# Swaps in a minibinder against an adenylate kinase homolog

The target is the adenylate kinase isoenzyme 6 homolog from Dikarya.

Target sequence: MPRKQPNIVVTGTPGVGKTSHCELLTSSTGLTHLSMNTIVKEKGCHEGWDEEYQSYTVDEDKLLDVLEDSYDVPTTGGYILDWHACDIFPESWIDLVVVLRTDSTKLYDRLKARKYSERKLQENLDSEIMEVLLQEAREGFPGEGMVVELRSDEADEIEGNVQRITEWVSKWKEDREVQDDDDGD

Starting minibinder: MASLRERYREIFFQIYDLYKEVGDFDEFVERVKDVLRENNISFDGLLQELAEIQEEEGEEAGFSFEELESALQQARSAIHQRYRKRVND

Folding the sequences together gives this model.
């Protein structure tokens, strides 16, 4: 049975404002925010600590199992999936991928405040410059209109971005209702 | 001072030689990351510079465009795989 609420991925390099966007989207759309960082830590979806990068190594199979079994993501829908590595999600689970981008100079300042190790800071800056997440989103979700690239350099961009996504959610729900009527034979 | 096009041609010669002679893919990936950072350019931007050199010079550029493009795509994939598995608070 097709889900009646969309699943949206919000992705981007740490520091682009994923949490701020997701919190506002929860308020404007009623969708439920799932932070993958939080789930990985709280549900033990990891293989241990990497000293060089000062981070946990994610166990992707366990993460997907938790999302399917505990949150029923593919069937219930209605989630905002907050994660940098969007291509781990099966294409059939996802209705929109939002890639947030921030100028590398501003991103440097934001990440410096997080007390990242030098290696972790550089990896995230390099990833943003290389457009790794944008390209993986486009490759993992090749359907027309699946991937939206949005700027997140200033606070007033966040409000406009949230409005655009909220309008997309409303149209998705409307289109799903029309499709159900047509398929109701 | 060398033009931007000539700067990229020299870069492509260097990383092509590194890819072909060293054979250490991890070292190639790290050099590609340095190139992107030092020039503040994305993978798509770098590949576009390569494509423009190919259009201007064709077979006379002195390196295999197909091999280098493939190697750069492999570097992109390797970088993503390492990055995707890390929790980033």
């Amino acid at each position: 049975m097709p889900r009646k609420q969309p699943n949206i991925v919000v992705t981007g390099t740490p520091g682009v404002g994923k949490t701020s966007h997701c919190e506002l989207l929860t308020s404007s759309t009623g969708l439920t925010h799932l932070s993958m960082n939080t789930i990985v830590k709280e549900k033990g979806c990891h293989e241990g600590w990497d000293e060089e990068y000062q981070s946990y190594t994610v166990d992707e199979d366990k993460l997907l199992d938790v999302l399917e079994d505990s949150y029923d993501v593919p069937t219930t829908g209605g989630y905002i999936l907050d994660w940098h590595a969007c291509d781990i999600f099966p294409e059939s689970w996802i209705d929109l991928v939002v890639v947030l981008r921030t100028d590398s100079t501003k991103l440097y300042d934001r990440l410096k405040a997080r007390k990242y190790s030098e290696r972790k800071l550089q990896e995230n800056l390099d990833s943003e410059i290389m457009e790794v997440l944008l390209q993986e989103a486009r490759e993992g979700f090749p359907g027309e209109g699946m991937v939206v690239e949005l700027r997140s350099d200033e606070a007033d961009e966040i409000e406009g971005n949230v409005q655009r996504i909220t309008e997309w959610v409303s149209k998705w729900k409307e289109d799903r209702e029309v499709q159900d009527d047509d398929d109701g034979d | 001072m060398a033009s931007l096009r000539e700067r990229y041609r020299e870069i492509f010669f260097q990383i092509y030689d590194l890819y072909k002679e060293v054979g250490d893919f991890d070292e190639f990936v790290e050099r590609v990351k340095d190139v992107l950072r030092e020039n503040n350019i994305s993978f798509d931007g770098l590949l576009q510079e390569l494509a423009e050199i190919q259009e201007e010079e064709g077979e006379e550029a002195g390196f295999s465009f197909e091999e280098l493009e493939s190697a750069l795509q492999q570097a992109r994939s390797a970088i993503h795989q390492r990055y995707r598995k890390r929790v980033n608070d």

Every structure and binding outcome here is a computer prediction, not a measurement.

Mutant 1. With R76Y, the design is predicted to bind worse than the start. Binder R76, in helix 4, lies against target Q135 and forms a salt bridge with E139. Tyrosine has no positive charge for that pairing, but the model cannot place this mutant reliably, so its contacts are unknown. The arginine stays.

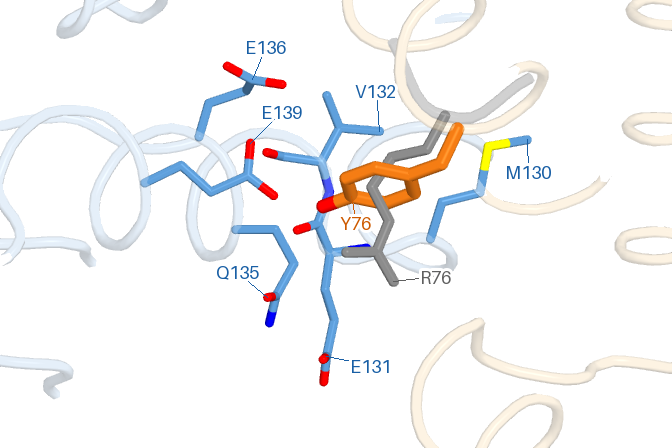
R76Y laid onto the starting pose near target Q135 and E139, with the old side chain gray, the new one orange and target residues blue. Each close-up shows one of several predicted models, with close polar atoms joined by dashes; the text counts only contacts that most of the models share.

Mutant 2. R37L and I79V together make binding more likely, by the model. In binder helix 2, position 37 trades a salt bridge with target D126 for hydrophobic contact with I129. In helix 4, I79 rests on target M130, while the smaller valine also meets D126 and V132. Binder V32 and L36 gain contacts with target M130 and I129, respectively, though binder S42 lets go of target E131. A closer hydrophobic fit may explain the gain, but neither swap can be credited alone. Both are kept.

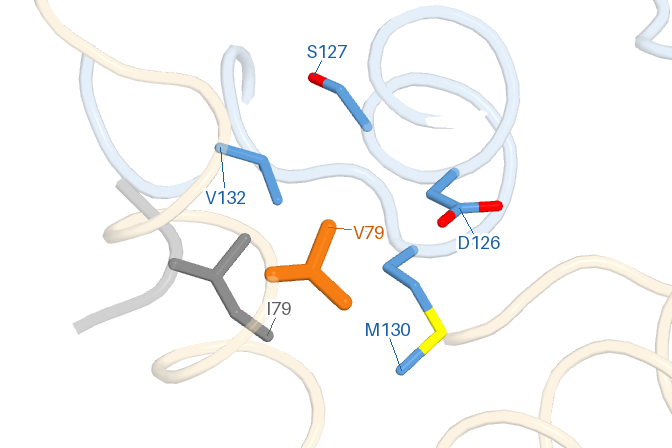
I79V with target D126, S127, M130 and V132.

Mutant 3. R86N is predicted to bind better than the best design so far. Near the end of binder helix 4, R86 has a salt bridge with target D50, contact with Y53 and a backbone hydrogen bond to H84. Asparagine keeps only Y53 and adds K120. A short, neutral side chain may sit more comfortably beside that lysine than a positive one would. N86 is carried forward.

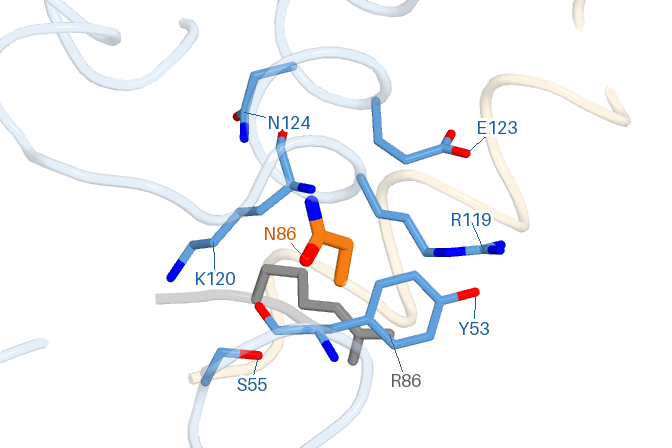
R86N, with the old binder laid onto the new pose, near target Y53, K120, E123 and N124.

Mutant 4. The swap L37W leaves the design less likely to bind, by the model. Binder L37 touches target I129 alone, whereas tryptophan also reaches S104, T105, Y108 and L125. The wider contact does not explain the decline, though the bulky ring may be awkward to accommodate. Leucine remains.

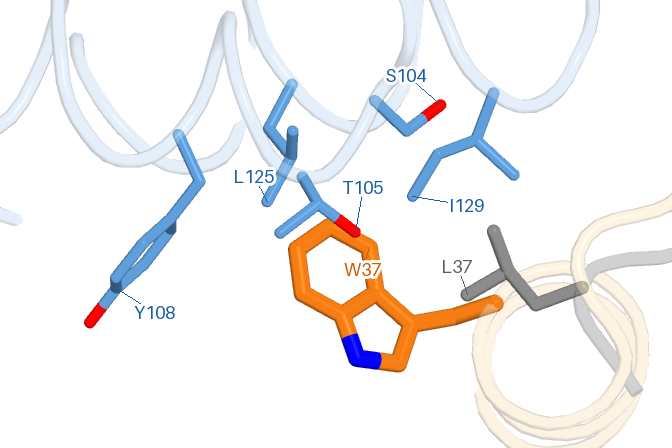
L37W with target S104, T105, Y108, L125 and I129.

Mutant 5. V87Q yields a design predicted to bind better. At the tip of binder helix 4, valine rests on target H84. Glutamine keeps that contact, reaches P14 and hydrogen-bonds to N124, so its longer, polar side chain seems suited to this partly polar site. Nearby, binder R84 gains a salt bridge with target E136, and the backbones of binder K85 and N86 bond to target S55 and K120. This becomes the best design so far.

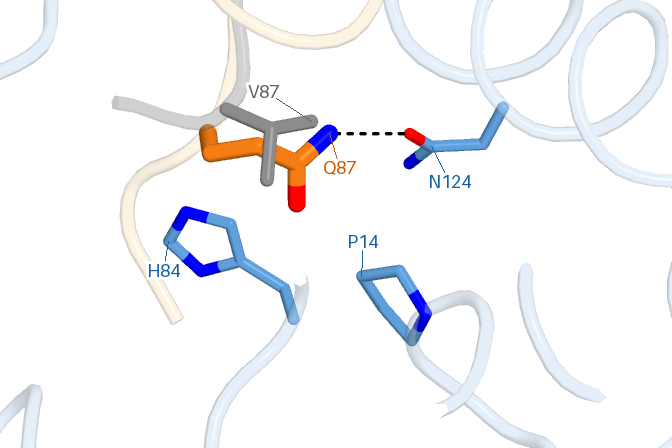
V87Q with target P14, H84 and N124.

Mutant 6. Combining Y83T and D89T gives a design predicted to bind far worse. Binder Y83, in helix 4, fits against target P14, N124, S127 and L133 and hydrogen-bonds to the H84 backbone. Threonine reaches only S127. At the binder's last residue, a backbone hydrogen bond moves from target N37 to Y116. The new backbone bonds of binder K85 and N86 also vanish. Losing the tyrosine is a plausible cause, but the pair cannot be separated, and both are dropped.

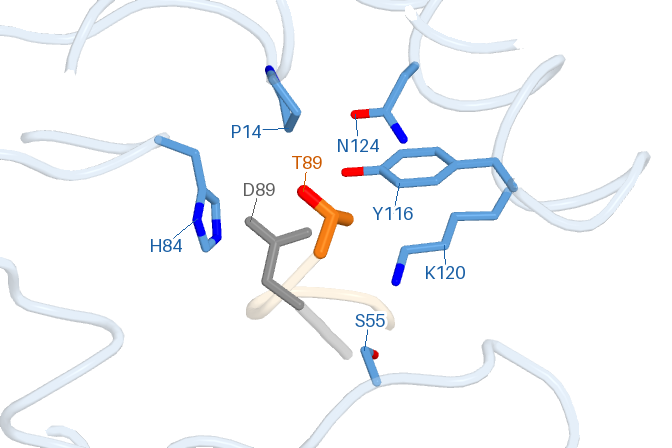
D89T, with the old binder laid onto the new pose, near target H84, Y116, K120 and N124.

Mutant 7. R76Y, now made in the best design so far, is predicted to bind worse. Here binder R76 lies against target M130 and Q135 and hydrogen-bonds to Q135. Tyrosine gives up M130 and that bond, instead touching V132 and Q135 and bonding to the V132 backbone. Binder V79 loses its own contact with target V132. Since tyrosine falls short in both backgrounds, a flexible, positive side chain probably suits this acidic neighborhood better. R76 is retained.

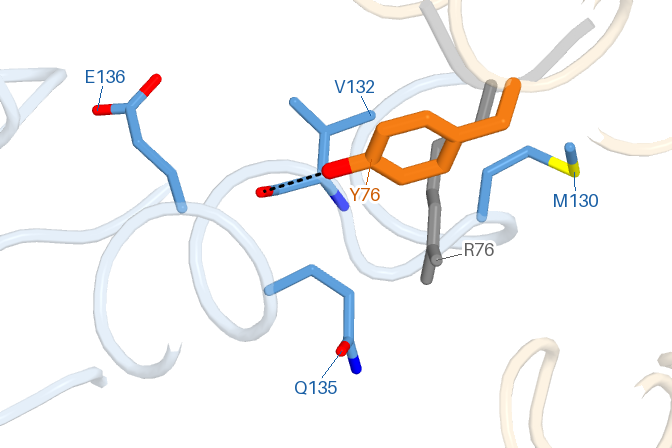
R76Y with target M130, V132, Q135 and E136.

Mutant 8. By the model, L36N is much less likely to bind. Binder L36, in helix 2, nestles against target I129 and M130, which asparagine only grazes. A polar amide is probably a poor partner for these hydrophobic side chains. Farther away, binder N86 loses its packing against target K120. The swap is discarded.

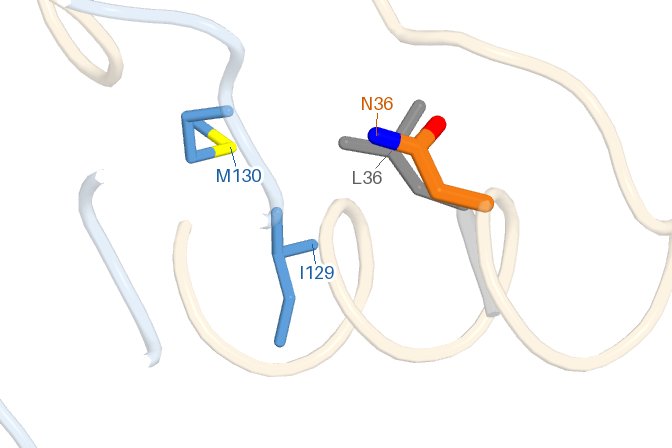
L36N with target I129 and M130.

Mutant 9. After V79S, predicted binding is worse. Binder V79 contacts target D126, S127, M130 and V132, while serine holds only M130. Binder Y83, a helical turn away, also stops packing against target N124. Serine seems too small and polar to fill the space, so valine stays.

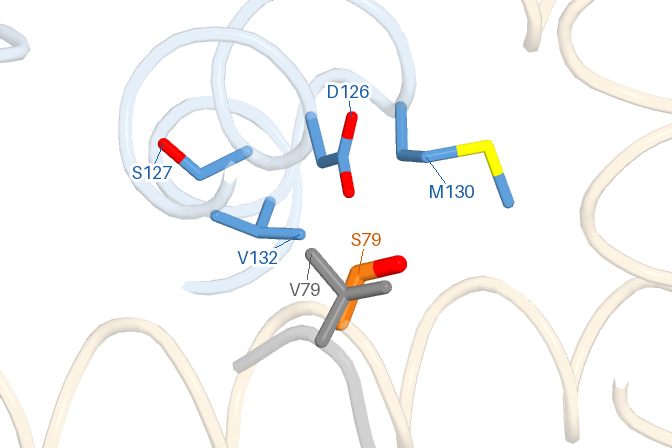
V79S with target D126, S127, M130 and V132.

Mutant 10. The pair R82F and K85H is far less likely to bind, by the model. In binder helix 4, R82 lies along target E123, and K85 touches target Y53 while its backbone bonds to S55. The mutant has no trustworthy predicted pose. Replacing flexible, positive side chains with rings may suit this surface poorly, but neither swap can be singled out. Neither is kept.

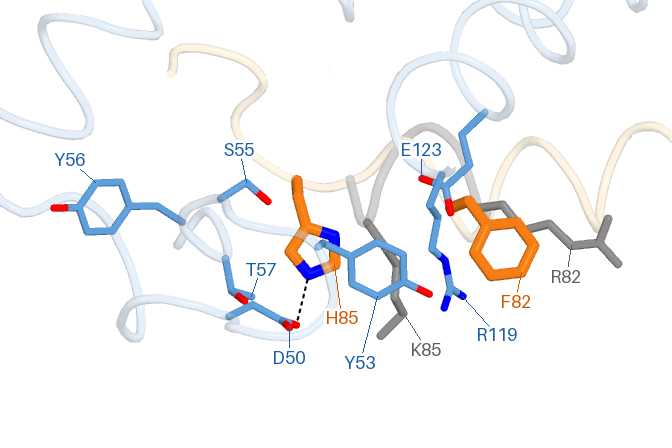
R82F and K85H near target Y53, S55 and E123.

Mutant 11. A75F is predicted to bind much worse. Binder A75, in helix 4, just brushes target M130. The model finds no dependable arrangement with phenylalanine, so contacts cannot explain the result. There may simply be no room for a ring. Alanine remains.

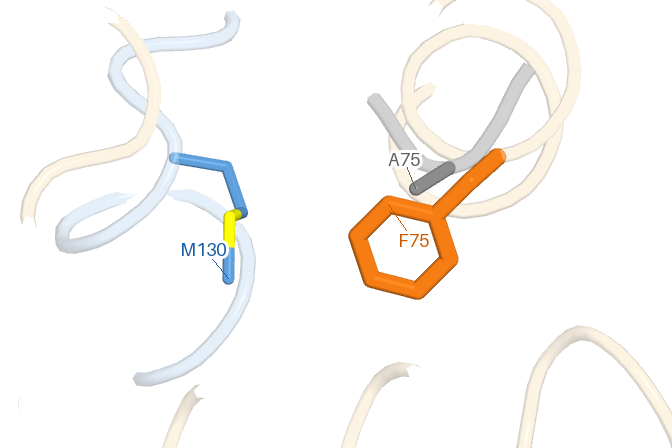
A75F beside target M130.

Mutant 12. With V79M, the model finds binding far less likely. Methionine keeps the valine's contacts with target D126 and M130 but loses S127 and V132, and binder F43 loses a backbone hydrogen bond to target E131. Taken with V79S, this suggests that the site needs a compact hydrophobic shape, which a longer chain cannot supply. V79 is retained.

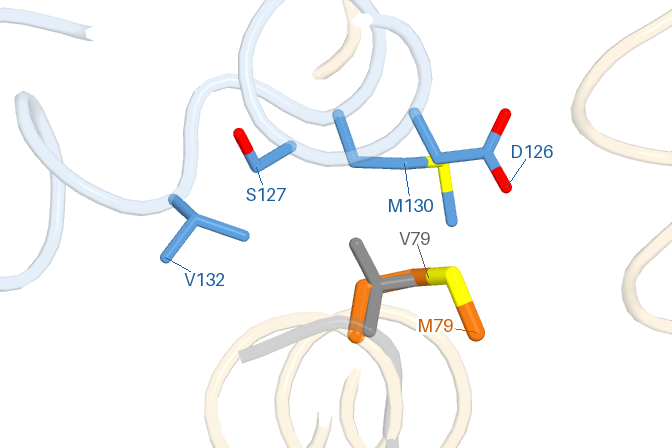
V79M with target D126, S127, M130 and V132.

Mutant 13. R82H gives a design predicted to bind far worse. Histidine hydrogen-bonds to target E123, where arginine had packed, and the binder shifts position. Binder K33 loses its salt bridge with target D126 and binder V32 leaves target M130, although binder L37 and S42 find new contacts. Both mutants with a ring at position 82 fare badly, so arginine's length and charge may help seat the binder. The swap is dropped.

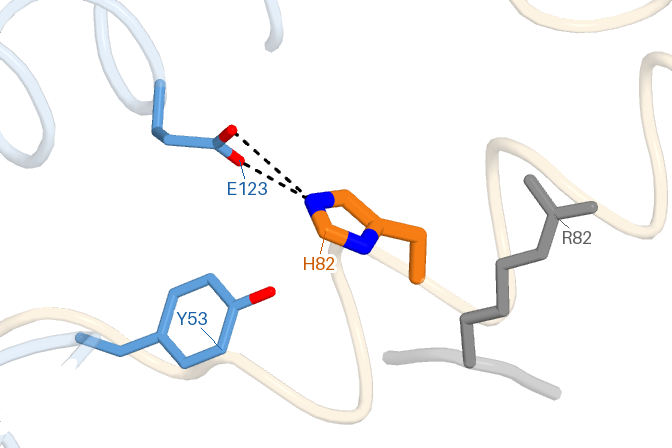
R82H, with the old binder laid onto the new pose, near target Y53 and E123.

Mutant 14. D44V is less likely to bind, by the model. Binder D44, in helix 3, sits near the like-charged target E131. Valine removes that repulsion and bonds to E131 through its backbone, while binder K85 loses its bond to target S55. These contacts do not clearly account for the decline, though valine may be ill suited to such charged surroundings. D44 stays.

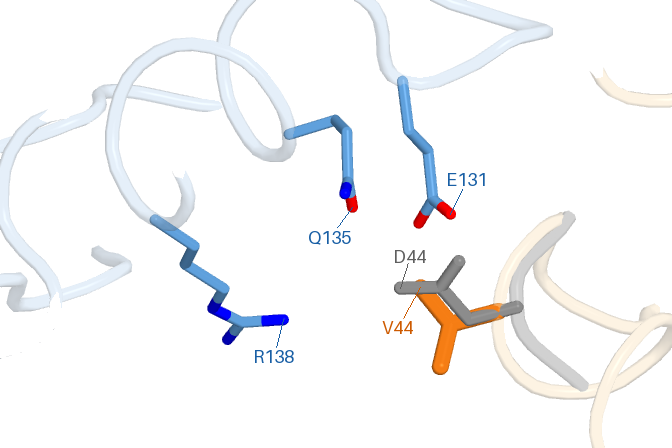
D44V with target E131, Q135 and R138.

Mutant 15. The N88G design is predicted to bind better. In the binder's tail, N88 touches target S55 and hydrogen-bonds to K120 and the Q54 backbone. Glycine replaces these with a backbone-to-backbone hydrogen bond to V58, in a target strand. Binder N86 gains a bond to target N124, and binder D89 gains one to target H84 despite nearing the like-charged E60. Glycine's flexibility may let the tail settle, outweighing the lost contacts. G88 is kept.

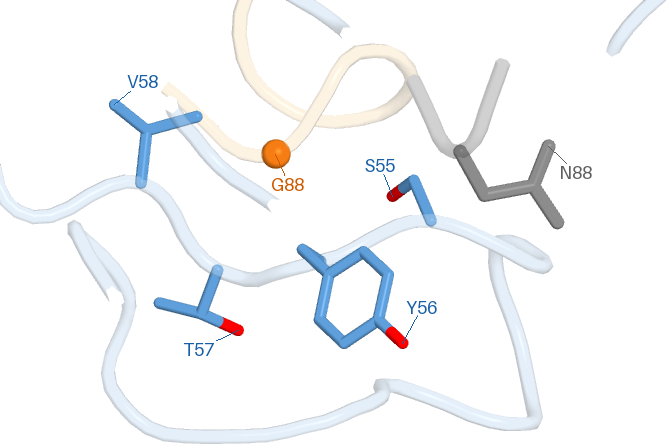
N88G, with the old binder laid onto the new pose, near target S55, Y56, T57 and V58.

The best design overall carries R37L, I79V, R86N, V87Q and N88G. It is predicted to bind far better than the start, and the model is confident in its interface.

Final minibinder: MASLRERYREIFFQIYDLYKEVGDFDEFVERVKDVLLENNISFDGLLQELAEIQEEEGEEAGFSFEELESALQQARSAVHQRYRKNQGD

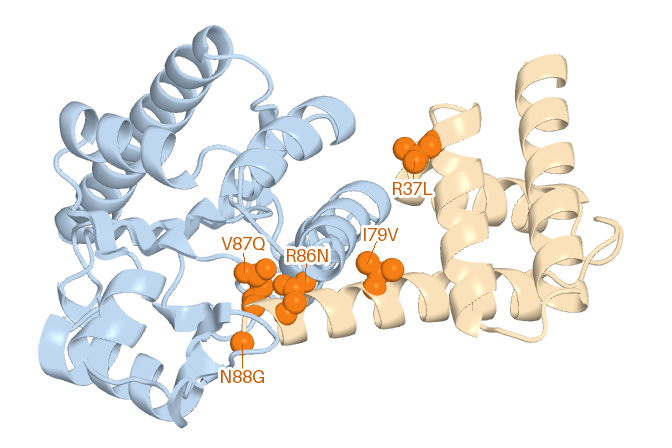
The final complex, with the target pale blue, the binder pale orange and side chains that differ from the start as orange spheres.

For this target, the predictions favor modestly sized hydrophobic side chains against its I129, M130 and V132. In the binder, that means leucine at 36 and 37, valine at 79 and a small alanine at 75, with V32 and F43 also covering target M130. Binder Y83 spans the site between target P14 and L133, though it is never swapped alone.

Around this core, the predictions favor keeping binder R76, R82 and D44. Salt bridges run from binder K33 to target D126, from binder D44 to target R138, and from binder R84 to target E60, D87 and E136. Toward the tail, neutral amides at 86 and 87 are preferred, both bonding to target N124, followed by glycine at 88.

The predictions disfavor rings at binder positions 37, 75, 76 and 82, polar side chains at 36 and 79, methionine at 79 and valine at 44. Touching more of the target or removing a charge repulsion does not by itself improve predicted binding.